The starting design is a 63-residue minibinder that lays its first strand alongside a strand of its target, the 3',5'-cyclic adenosine monophosphate phosphodiesterase CpdA from Thermaceae.

Here is the target: MLAAYRFGISRYQRPLQGLTRPLRVAQLSDLHLGFWIQKGSLEAWIRATNAEAPELVVITGDLTDSSRPHQVLPALPVLGQLLAPLGVWAVWGNHDYRFNGYRIKERVEGVPPPRTFLSAFDPPQKVPMYPPEALAARLQEVGVEVLRNRGVSLREDLFLAGVDDLWHGEPDVVAAFRGAPPQSARLLLAHNPDYLYQVAQAAQRPSFTLCGHTHGGQIVLGGYGPVFTSSQYGQKFAQGFVEDPVPAFVSRGLGVSSAPLRYRCDAELVIFEFVPL

And here is the starting binder: MLKSYDILSQIFLEYDEDGRLIEELYIEYDKNGRVLFERLTEFDENGEIASRAEIFYDTVEEN

Predicted starting complex, target first:
């Protein structure tokens, strides 16, 4: 069963420190546009998102699944159909760095290069790469702005920031919040929840962090739990609300990676009704 | 101690291969995260409601 044709919408209400009035945010994550996930699935997700009338849409990385631009580029204009008065903002995931091949900055001794067609089973490894600037330009043309260790004031009470990918970029939460007003809510986008331990060490923490990456383990076995999290911390960041090391939410994502299936781990679109304290 | 979040509702959507919506399951929750109400809607090929079932849960019992 292809999860791209079945998904859920979960609506949560949560206080967000620094807000002075309510904020509705839609979180999409891990779209993995490419061989398995194409234009039709994206259109269904966008219709559902627009029906919720969010003020802000965020995409928490892995917009693309493939290093084959011909499979991705035809779907990008559909993202332009997202409606959000405060805009559509994204961060990179590790798959987005692979959009136009493996553009490695430097070889890490003893670390093999990533494999292009079996990467789902490779150990997570830090391999610095050049950012996918061509993909960023194409996303900007359709109204999607990518944040790499930077942020933006969207309201008098809201500063949105995004950090670079943990595996292939260089995330920097301090840089991401540079210039944030001290009284504003600080909402952070971080694709890989393993970065949350570094977020916890920052002098000022975000009010809340939105993550993806793990796909909820994609396949969940009774007794064992989530199987394919791609996290150094096992099942801890598989999905949902977490409080340790800092308050965050990890989306199960909308797409699939490596294989076209999900088991007991439905694709999700998340709606946050953030409210003042 | 304040609760970190409340779940308000969930919707589960199923589409056919032509992109048509064929099923919607709506679930509404009370302040304790317990199900208050469920609605299952099935749609025909014209997008019209083919069937709808609703279940209301009694919240007097606080288990």
């Amino acid at each position: 069963m292809l999860a791209a044709y079945r998904f859920g919408i979960s609506r949560y209400q949560r206080p967000l420190q620094g807000l002075t009035r309510p904020l509705r945010v839609a979180q999409l994550s891990d779209l993995h546009l490419g061989f398995w996930i194409q234009k039709g699935s994206l259109e269904a997700w966008i219709r559902a998102t627009n029906a919720e009338a969010p003020e802000l849409v965020v995409i928490t990385g892995d917009l693309t699944d493939s290093s084959r631009p011909h499979q991705v580029l035809p779907a990008l204009p559909v993202l332009g159909q997202l409606l959000a008065p405060l805009g559509v903002w994204a961060v990179w995931g590790n798959h987005d760095y692979r959009f136009n091949g493996y553009r490695i900055k430097e070889r890490v001794e003893g670390v093999p290069p990533p494999r292009t067609f079996l990467s789902a089973f490779d150990p997570p490894q830090k391999v610095p790469m050049y950012p996918p600037e061509a993909l960023a330009a194409r996303l900007q043309e359709v109204g999607v702005e990518v944040l790499r260790n930077r942020g933006v004031s969207l309201r008098e009470d809201l500063f949105l920031a995004g950090v670079d990918d943990l595996w292939h970029g260089e995330p920097d939460v301090v840089a991401a919040f540079r210039g944030a007003p001290p009284q504003s809510a600080r909402l952070l986008l971080a694709h890989n929840p393993d970065y949350l331990y570094q977020v916890a060490q920052a002098a000022q923490r975000p009010s809340f962090t939105l993550c993806g990456h793990t796909h909820g383990g994609q396949i969940v076995l009774g007794g064992y739990g989530p199987v394919f999290t791609s996290s150094q911390y096992g099942q801890k960041f598989a999905q949902g609300f977490v409080e340790d090391p800092v308050p965050a939410f990890v989306s199960r994502g909308l797409g699939v990676s490596s294989a076209p299936l999900r088991y007991r781990c439905d694709a999700e679109l998340v709606i946050f009704e953030f409210v003042p304290l | 101690m304040l609760k970190s979040y409340d779940i308000l509702s969930q919707i589960f959507l199923e589409y056919d291969e032509d992109g048509r919506l064929i099923e919607e399951l709506y679930i509404e929750y009370d302040k304790n995260g317990r199900v208050l109400f469920e609605r299952l809607t099935e749609f025909d090929e014209n997008g019209e409601i083919a069937s709808r079932a609703e279940i209301f849960y009694d919240t007097v019992e606080e288990n």

Backbone hydrogen bonds join the chains in antiparallel fashion, from binder Asp6 opposite target Gln13 to binder Tyr15 opposite target Tyr5. At one end, binder Tyr5 rests against the target's Tyr12, Arg14 and Phe241. Toward the other, binder Leu13 and Tyr15 cover target Phe7.

Each step makes one or more replacements in the parent sequence, meaning the best binder so far. Every structure and outcome we discuss comes from a computational prediction of the interface, and none has been confirmed by experiment.

## Step 1: position 19

We begin with Gly19Phe, which is predicted to strengthen binding. The glycine, in a binder loop, makes no lasting contact, whereas the phenylalanine reaches Gly40 and Ser41 on a target helix. Binder Tyr15 also settles against target Tyr5. The ring probably helps by covering surface that those small helix residues leave open. We carry Phe19 forward.

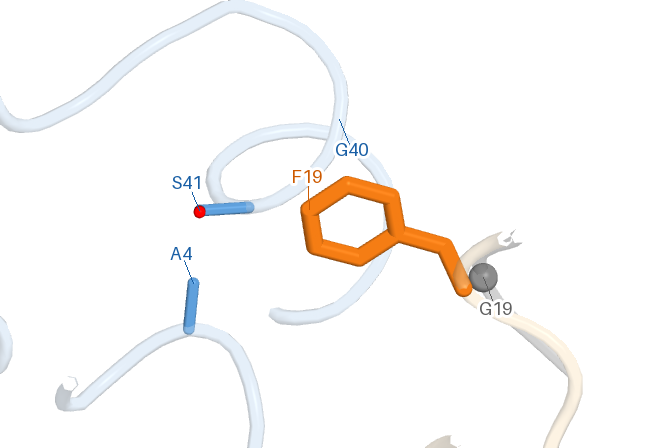
Gly19Phe beside target Ala4, Gly40 and Ser41, with the old residue gray, the new one orange and the target's residues blue. In every panel, a dashed line is a polar contact in that particular model; some don't hold up in repeat predictions, and the text doesn't count them.

## Step 2: positions 10 and 11

Gln10Asp/Ile11Thr leaves predicted binding about the same. On the binder's first strand, the shorter aspartate gives up glutamine's hydrogen bond to target Ser10. Threonine preserves the contact with target Ile9 and adds a hydrogen bond to target Arg11, as does binder Ser9, while binder Phe12 and Tyr15 lose some packing. Gains and losses may cancel, and the parent sequence stays.

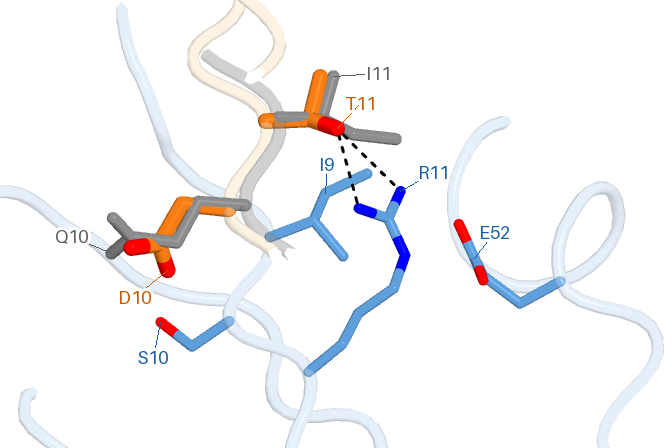
Gln10Asp/Ile11Thr with target Ile9, Ser10, Arg11 and Glu52.

## Step 3: positions 5, 8, 11 and 17

Tyr5Trp/Leu8Ile/Ile11Thr/Glu17Pro gives a better predicted binder. Tryptophan touches the same target residues as the tyrosine did. Ile8 keeps leucine's contacts with target Arg11, Tyr12 and Gln13 and also meets Glu273, while Pro17 only grazes target Tyr5.

Binder Thr11 and Ser9 again gain hydrogen bonds to target Arg11. Branched residues like isoleucine and threonine suit strands, and proline can stiffen a loop, but we cannot separate their contributions. All four enter the parent sequence.

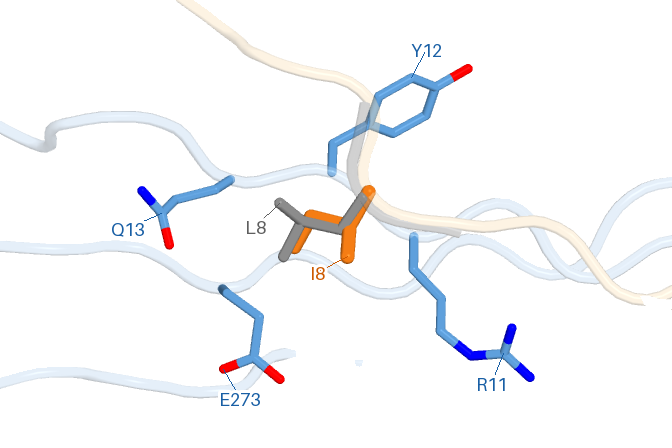
Leu8Ile among target Arg11, Tyr12, Gln13 and Glu273.

## Step 4: position 13

Leu13Asn is predicted to weaken binding. This strand position still pairs with the backbone of target Phe7, but its side chain no longer lies against that residue. A polar amide is presumably a poor substitute for leucine beside an aromatic ring, so we keep Leu13.

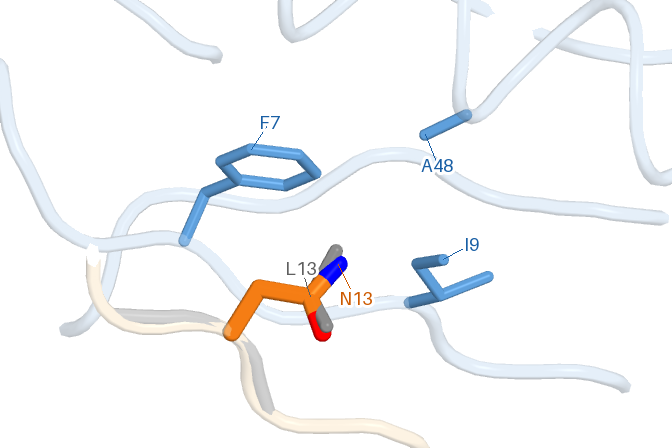
Leu13Asn near target Phe7, Ile9 and Ala48.

## Step 5: position 5

With Trp5Lys, the design performs about as well in silico. Lysine abandons the tryptophan's contacts with target Tyr12, Arg14 and Phe241, and binder Ser4 loses its hydrogen bond to target Glu243. Binder Asp6 now touches Phe241, which may compensate, or this loop may simply contribute little. Trp5 stays.

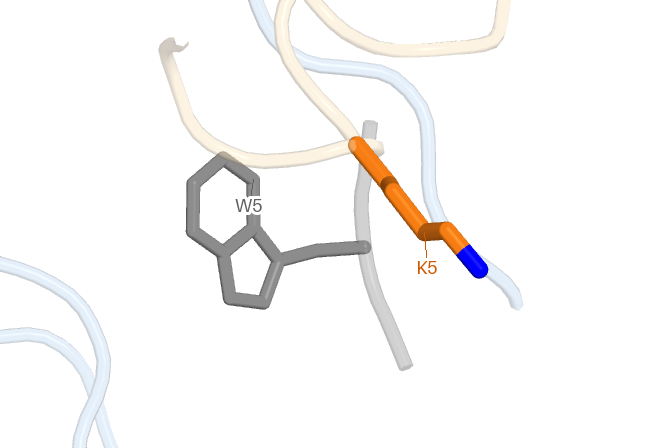
Trp5Lys, with the old binder laid onto the new pose and no target residue near enough to draw.

## Step 6: positions 8 and 15

Ile8Glu/Tyr15Trp is predicted to destabilize the complex severely. The variant cannot be placed reliably, so we have no new contacts to read. In the parent sequence, Ile8 touches target Glu273, which could repel a glutamate, and Tyr15 fits against target Phe7 and Ala44, where tryptophan could be too bulky. Either might be responsible, and neither is kept.

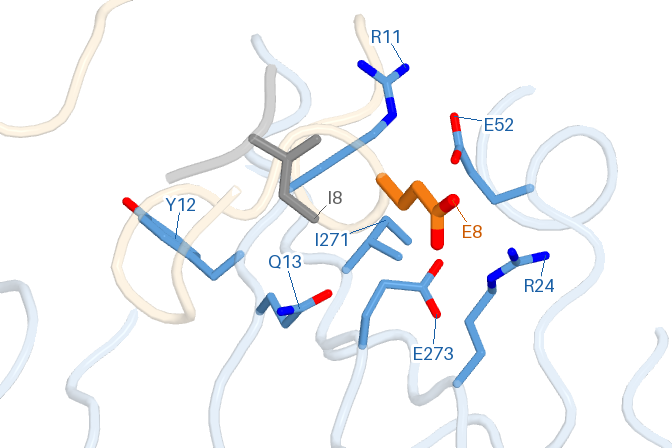
Ile8Glu laid onto the earlier pose, with target Arg11, Tyr12, Gln13, Glu273 and their neighbors.

## Step 7: positions 10 and 13

Gln10Asp/Leu13Ala makes a far poorer predicted binder, with no dependable pose. Aspartate lost the hydrogen bond to target Ser10 in step 2, and alanine is probably too short to cover target Phe7 as leucine does. That would fit step 4, though the two effects are not separated here. We discard both.

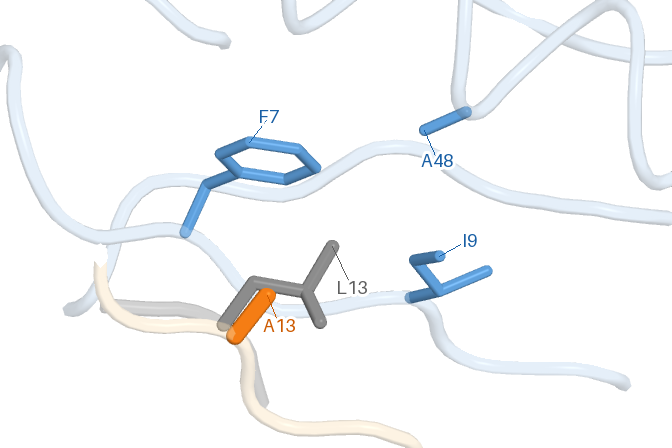
Leu13Ala with target Phe7, Ile9 and Ala48.

## Step 8: positions 10 and 11

Gln10Glu/Thr11Val underperforms in silico. Glutamate still touches target Ser10 but loses the hydrogen bond. Valine, shaped like threonine without the hydroxyl, stays against target Ile9 but cannot make the side-chain bond to target Arg11, and binder Ser9 loses its own as well. The missing polar contacts plausibly explain the decline, and Gln10 and Thr11 remain.

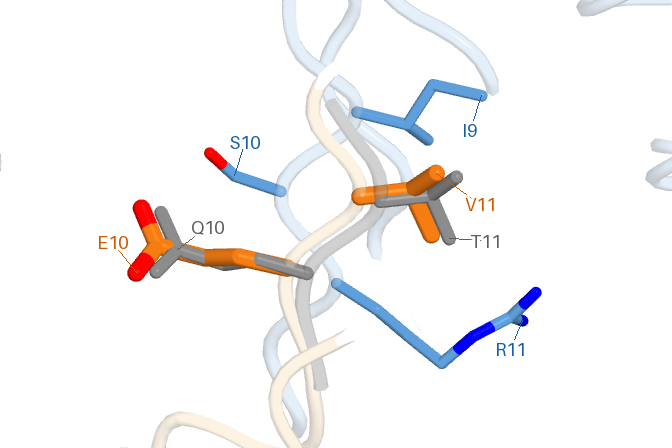
Gln10Glu/Thr11Val opposite target Ile9, Ser10 and Arg11.

## Step 9: positions 9, 13, 17 and 19

Ser9Ile/Leu13Phe/Pro17Ser/Phe19Glu is predicted to weaken binding greatly. Without a trustworthy pose, we can reason only from the old contacts. The set removes a hydroxyl bonded to target Arg11, adds bulk at target Phe7, may loosen the binder loop, and puts a charge where a ring covered target Tyr5, Gly40 and Ser41. No single cause can be identified, and nothing is retained.

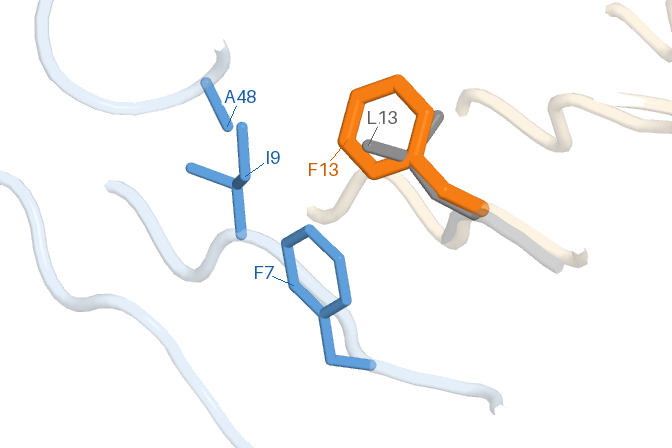
Leu13Phe beside target Phe7, Ile9 and Ala48.

## Step 10: positions 5 and 15

Trp5Met/Tyr15Ile underperforms by a wide margin in silico. Methionine lets go of target Tyr12, Arg14 and Phe241. Isoleucine holds the backbone bond to target Tyr5 and leans on that residue, but leaves target Phe7 and Ala44. Since step 5 tolerated a similar loss at position 5, suspicion falls on removing Tyr15, although that replacement is not tested alone. The parent sequence stands.

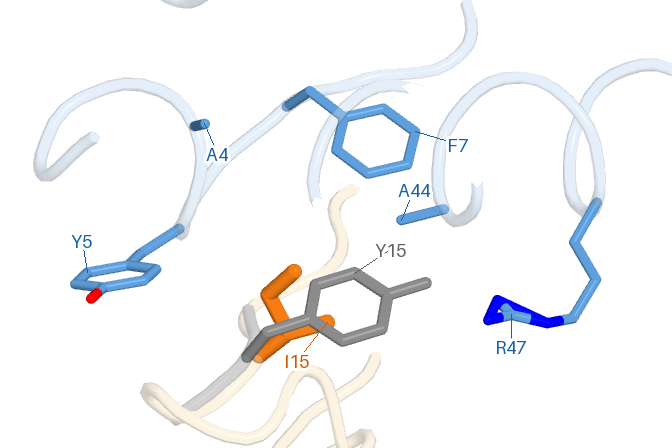
Tyr15Ile with target Ala4, Tyr5, Phe7, Ala44 and Arg47.

## Step 11: position 19

Phe19Asn makes little difference to predicted binding. The ring's packing against target Tyr5, Gly40 and Ser41 gives way to a hydrogen bond with the backbone of Gly40. Apparently this loop can engage the helix through either kind of contact. With no clear gain, Phe19 stays.

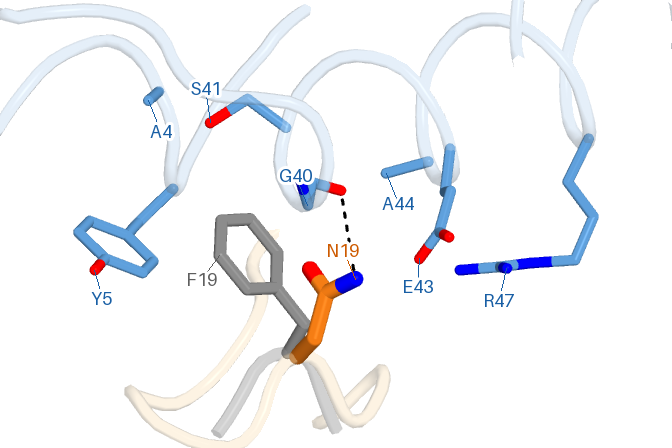
Phe19Asn near target Tyr5, Gly40, Ser41 and surrounding residues.

## Step 12: position 5

Trp5His is an equally good predicted binder, or nearly so. The smaller ring still meets target Tyr12, Arg14 and Phe241, and the backbone of binder Ser4 gains a hydrogen bond to Arg14. Together with the lysine result, this suggests a permissive position. We continue with tryptophan.

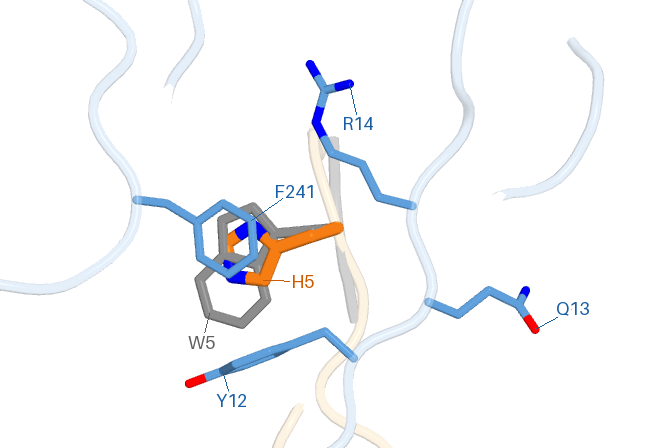
Trp5His with target Tyr12, Gln13, Arg14 and Phe241.

## Step 13: positions 6, 11, 16 and 19

Asp6Asn/Thr11Ala/Asp16Tyr/Phe19Leu is predicted to destabilize the complex markedly. Contacts at binder positions 6 and 16 hardly change. Alanine keeps its backbone pairing but loses both the packing on target Ile9 and the bond to target Arg11, and leucine no longer reaches target Ser41. Binder Ser9 also loses its side-chain bond to Arg11, and binder Tyr15 leaves target Ala44. These losses probably add up, and we drop the set.

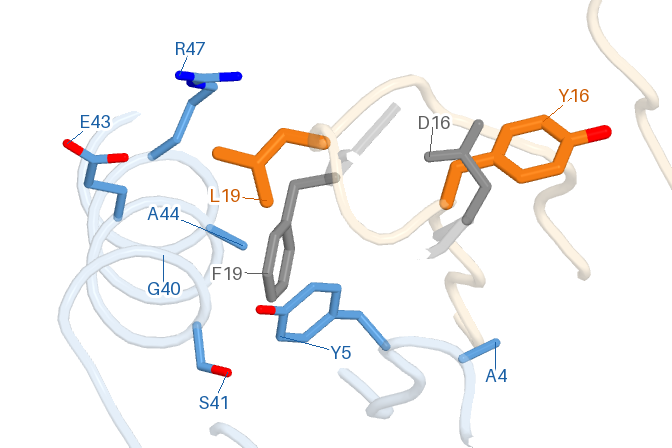
Asp16Tyr/Phe19Leu near target residues including Tyr5, Gly40, Ser41 and Ala44.

## Step 14: positions 5, 10, 19 and 26

Trp5Lys/Gln10Arg/Phe19Gly/Tyr26Ile yields a much poorer predicted binder. Arginine preserves the hydrogen bond to target Ser10, but Lys5 and Gly19 give up the packing at both ends of the paired strand. On the second strand, Ile26 loses a faint contact with target Arg11. Undoing step 1 likely contributes, and extra positive charge near Arg11 might too. None of these goes forward.

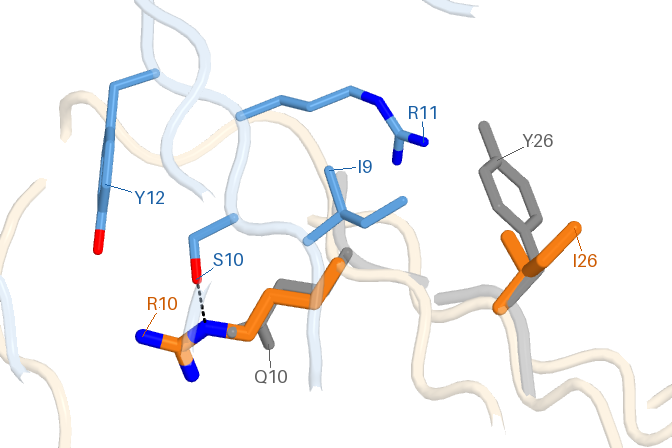
Gln10Arg/Tyr26Ile with target Ile9, Ser10, Arg11 and Tyr12.

## Step 15: positions 6 and 42

Asp6Ser/Glu42Arg is predicted to stabilize the complex. The contacts do not explain why: serine makes the same backbone bond to target Gln13 as aspartate, and position 42, on the binder's third strand, has no persistent target contact before or after. Making the binder less negative might help, but that is conjecture. Both replacements join the parent sequence.

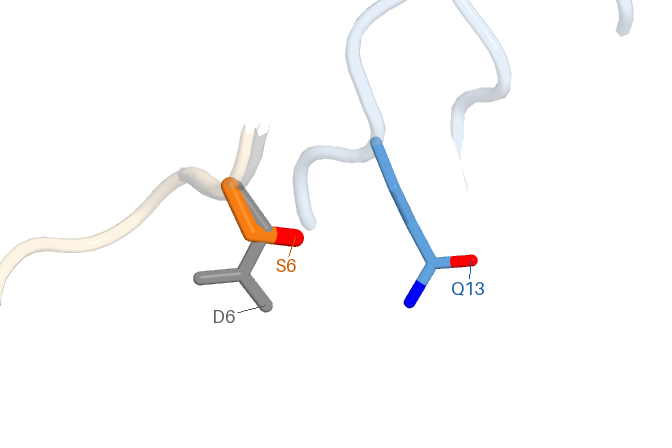
Asp6Ser opposite target Gln13.

## Step 16: position 9

Ser9Tyr underperforms the new parent sequence in silico. Tyrosine keeps hydrogen bonding to target Arg11, lies against it, and adds a bond to target Glu52, but binder Thr11 loses its bond to Arg11. The large ring may disturb an arrangement that small hydroxyl side chains support better, so added contacts need not mean improvement. We keep serine.

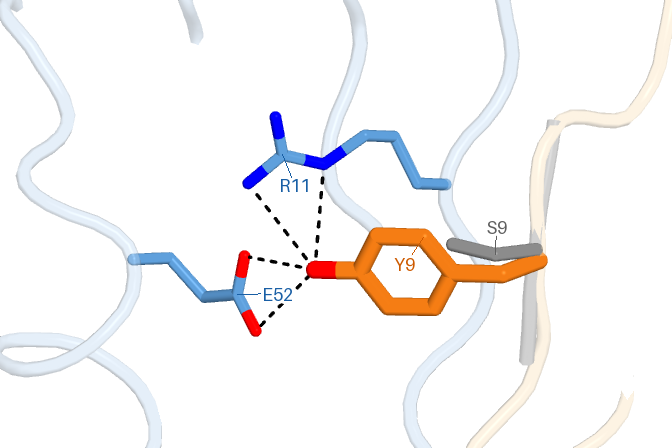
Ser9Tyr beside target Arg11 and Glu52.

## Step 17: positions 7, 10, 13 and 16

Ile7Phe/Gln10Arg/Leu13Lys/Asp16Gly is predicted to weaken binding sharply. The new phenylalanine still meets target Tyr12, glycine still skims target Tyr5, and lysine lies along target Phe7 and now Ile9. Arginine loses the hydrogen bond to target Ser10. Such modest changes hardly explain the size of the drop, though a charge on a hydrophobic patch and a looser loop could both be costly. The set is rejected.

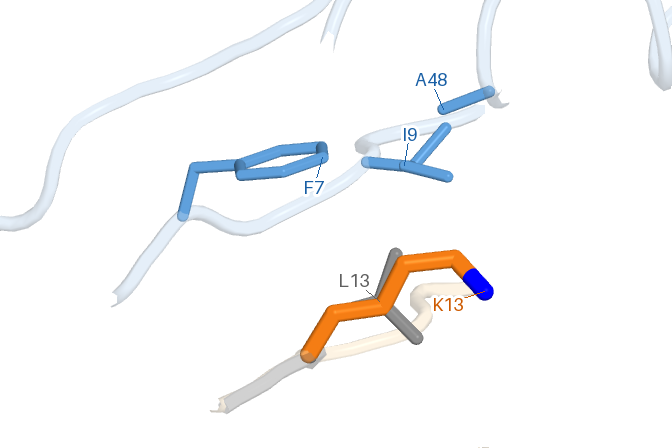
Leu13Lys with target Phe7, Ile9 and Ala48.

## Step 18: position 26

Tyr26Gln is essentially neutral in silico. Both side chains only brush target Arg11 from the binder's second strand, so there is probably little to gain or lose in this exchange. Tyr26 remains.

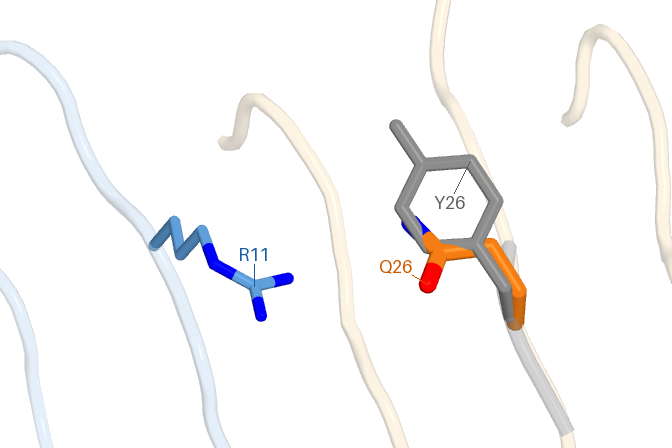
Tyr26Gln near target Arg11.

## What this target wants

The best design is the one from step 15, a far better predicted binder than the start. It carries Tyr5Trp/Asp6Ser/Leu8Ile/Ile11Thr/Glu17Pro/Gly19Phe/Glu42Arg.

Here is its sequence: MLKSWSIISQTFLEYDPDFRLIEELYIEYDKNGRVLFERLTRFDENGEIASRAEIFYDTVEEN

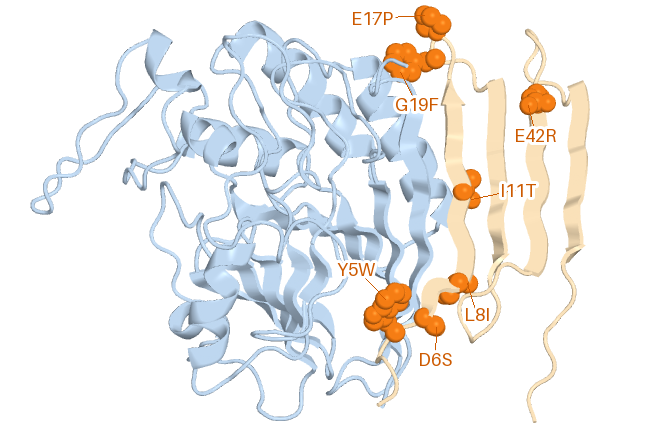
The final complex, with the target pale blue, the binder pale orange and side chains that differ from the start as orange spheres.

The predictions favor a binder strand whose backbone pairs with the target from Tyr5 to Gln13, using binder positions 6, 8, 9, 11, 13 and 15. Over target Phe7 they favor hydrophobic cover from binder Leu13 and, on less direct evidence, Tyr15. In the middle they favor neutral hydrogen-bonding side chains: Ser9 and Thr11 toward target Arg11, and Gln10 toward target Ser10. An aliphatic residue fits binder position 8.

Binder position 19 does best in silico with a side chain that engages the target helix at Gly40, whether phenylalanine by packing or asparagine by hydrogen bonding. Positions 5 and 26 appear more forgiving.

The predictions argue against glycine at binder position 19, a bulky ring at 9 and a small polar residue at 13. More tentatively, because these replacements come in combinations, they also discourage charge at 8 or 13, removing the ring at 15, and giving up the hydrogen bonds of the side chains at 10 and 11 together.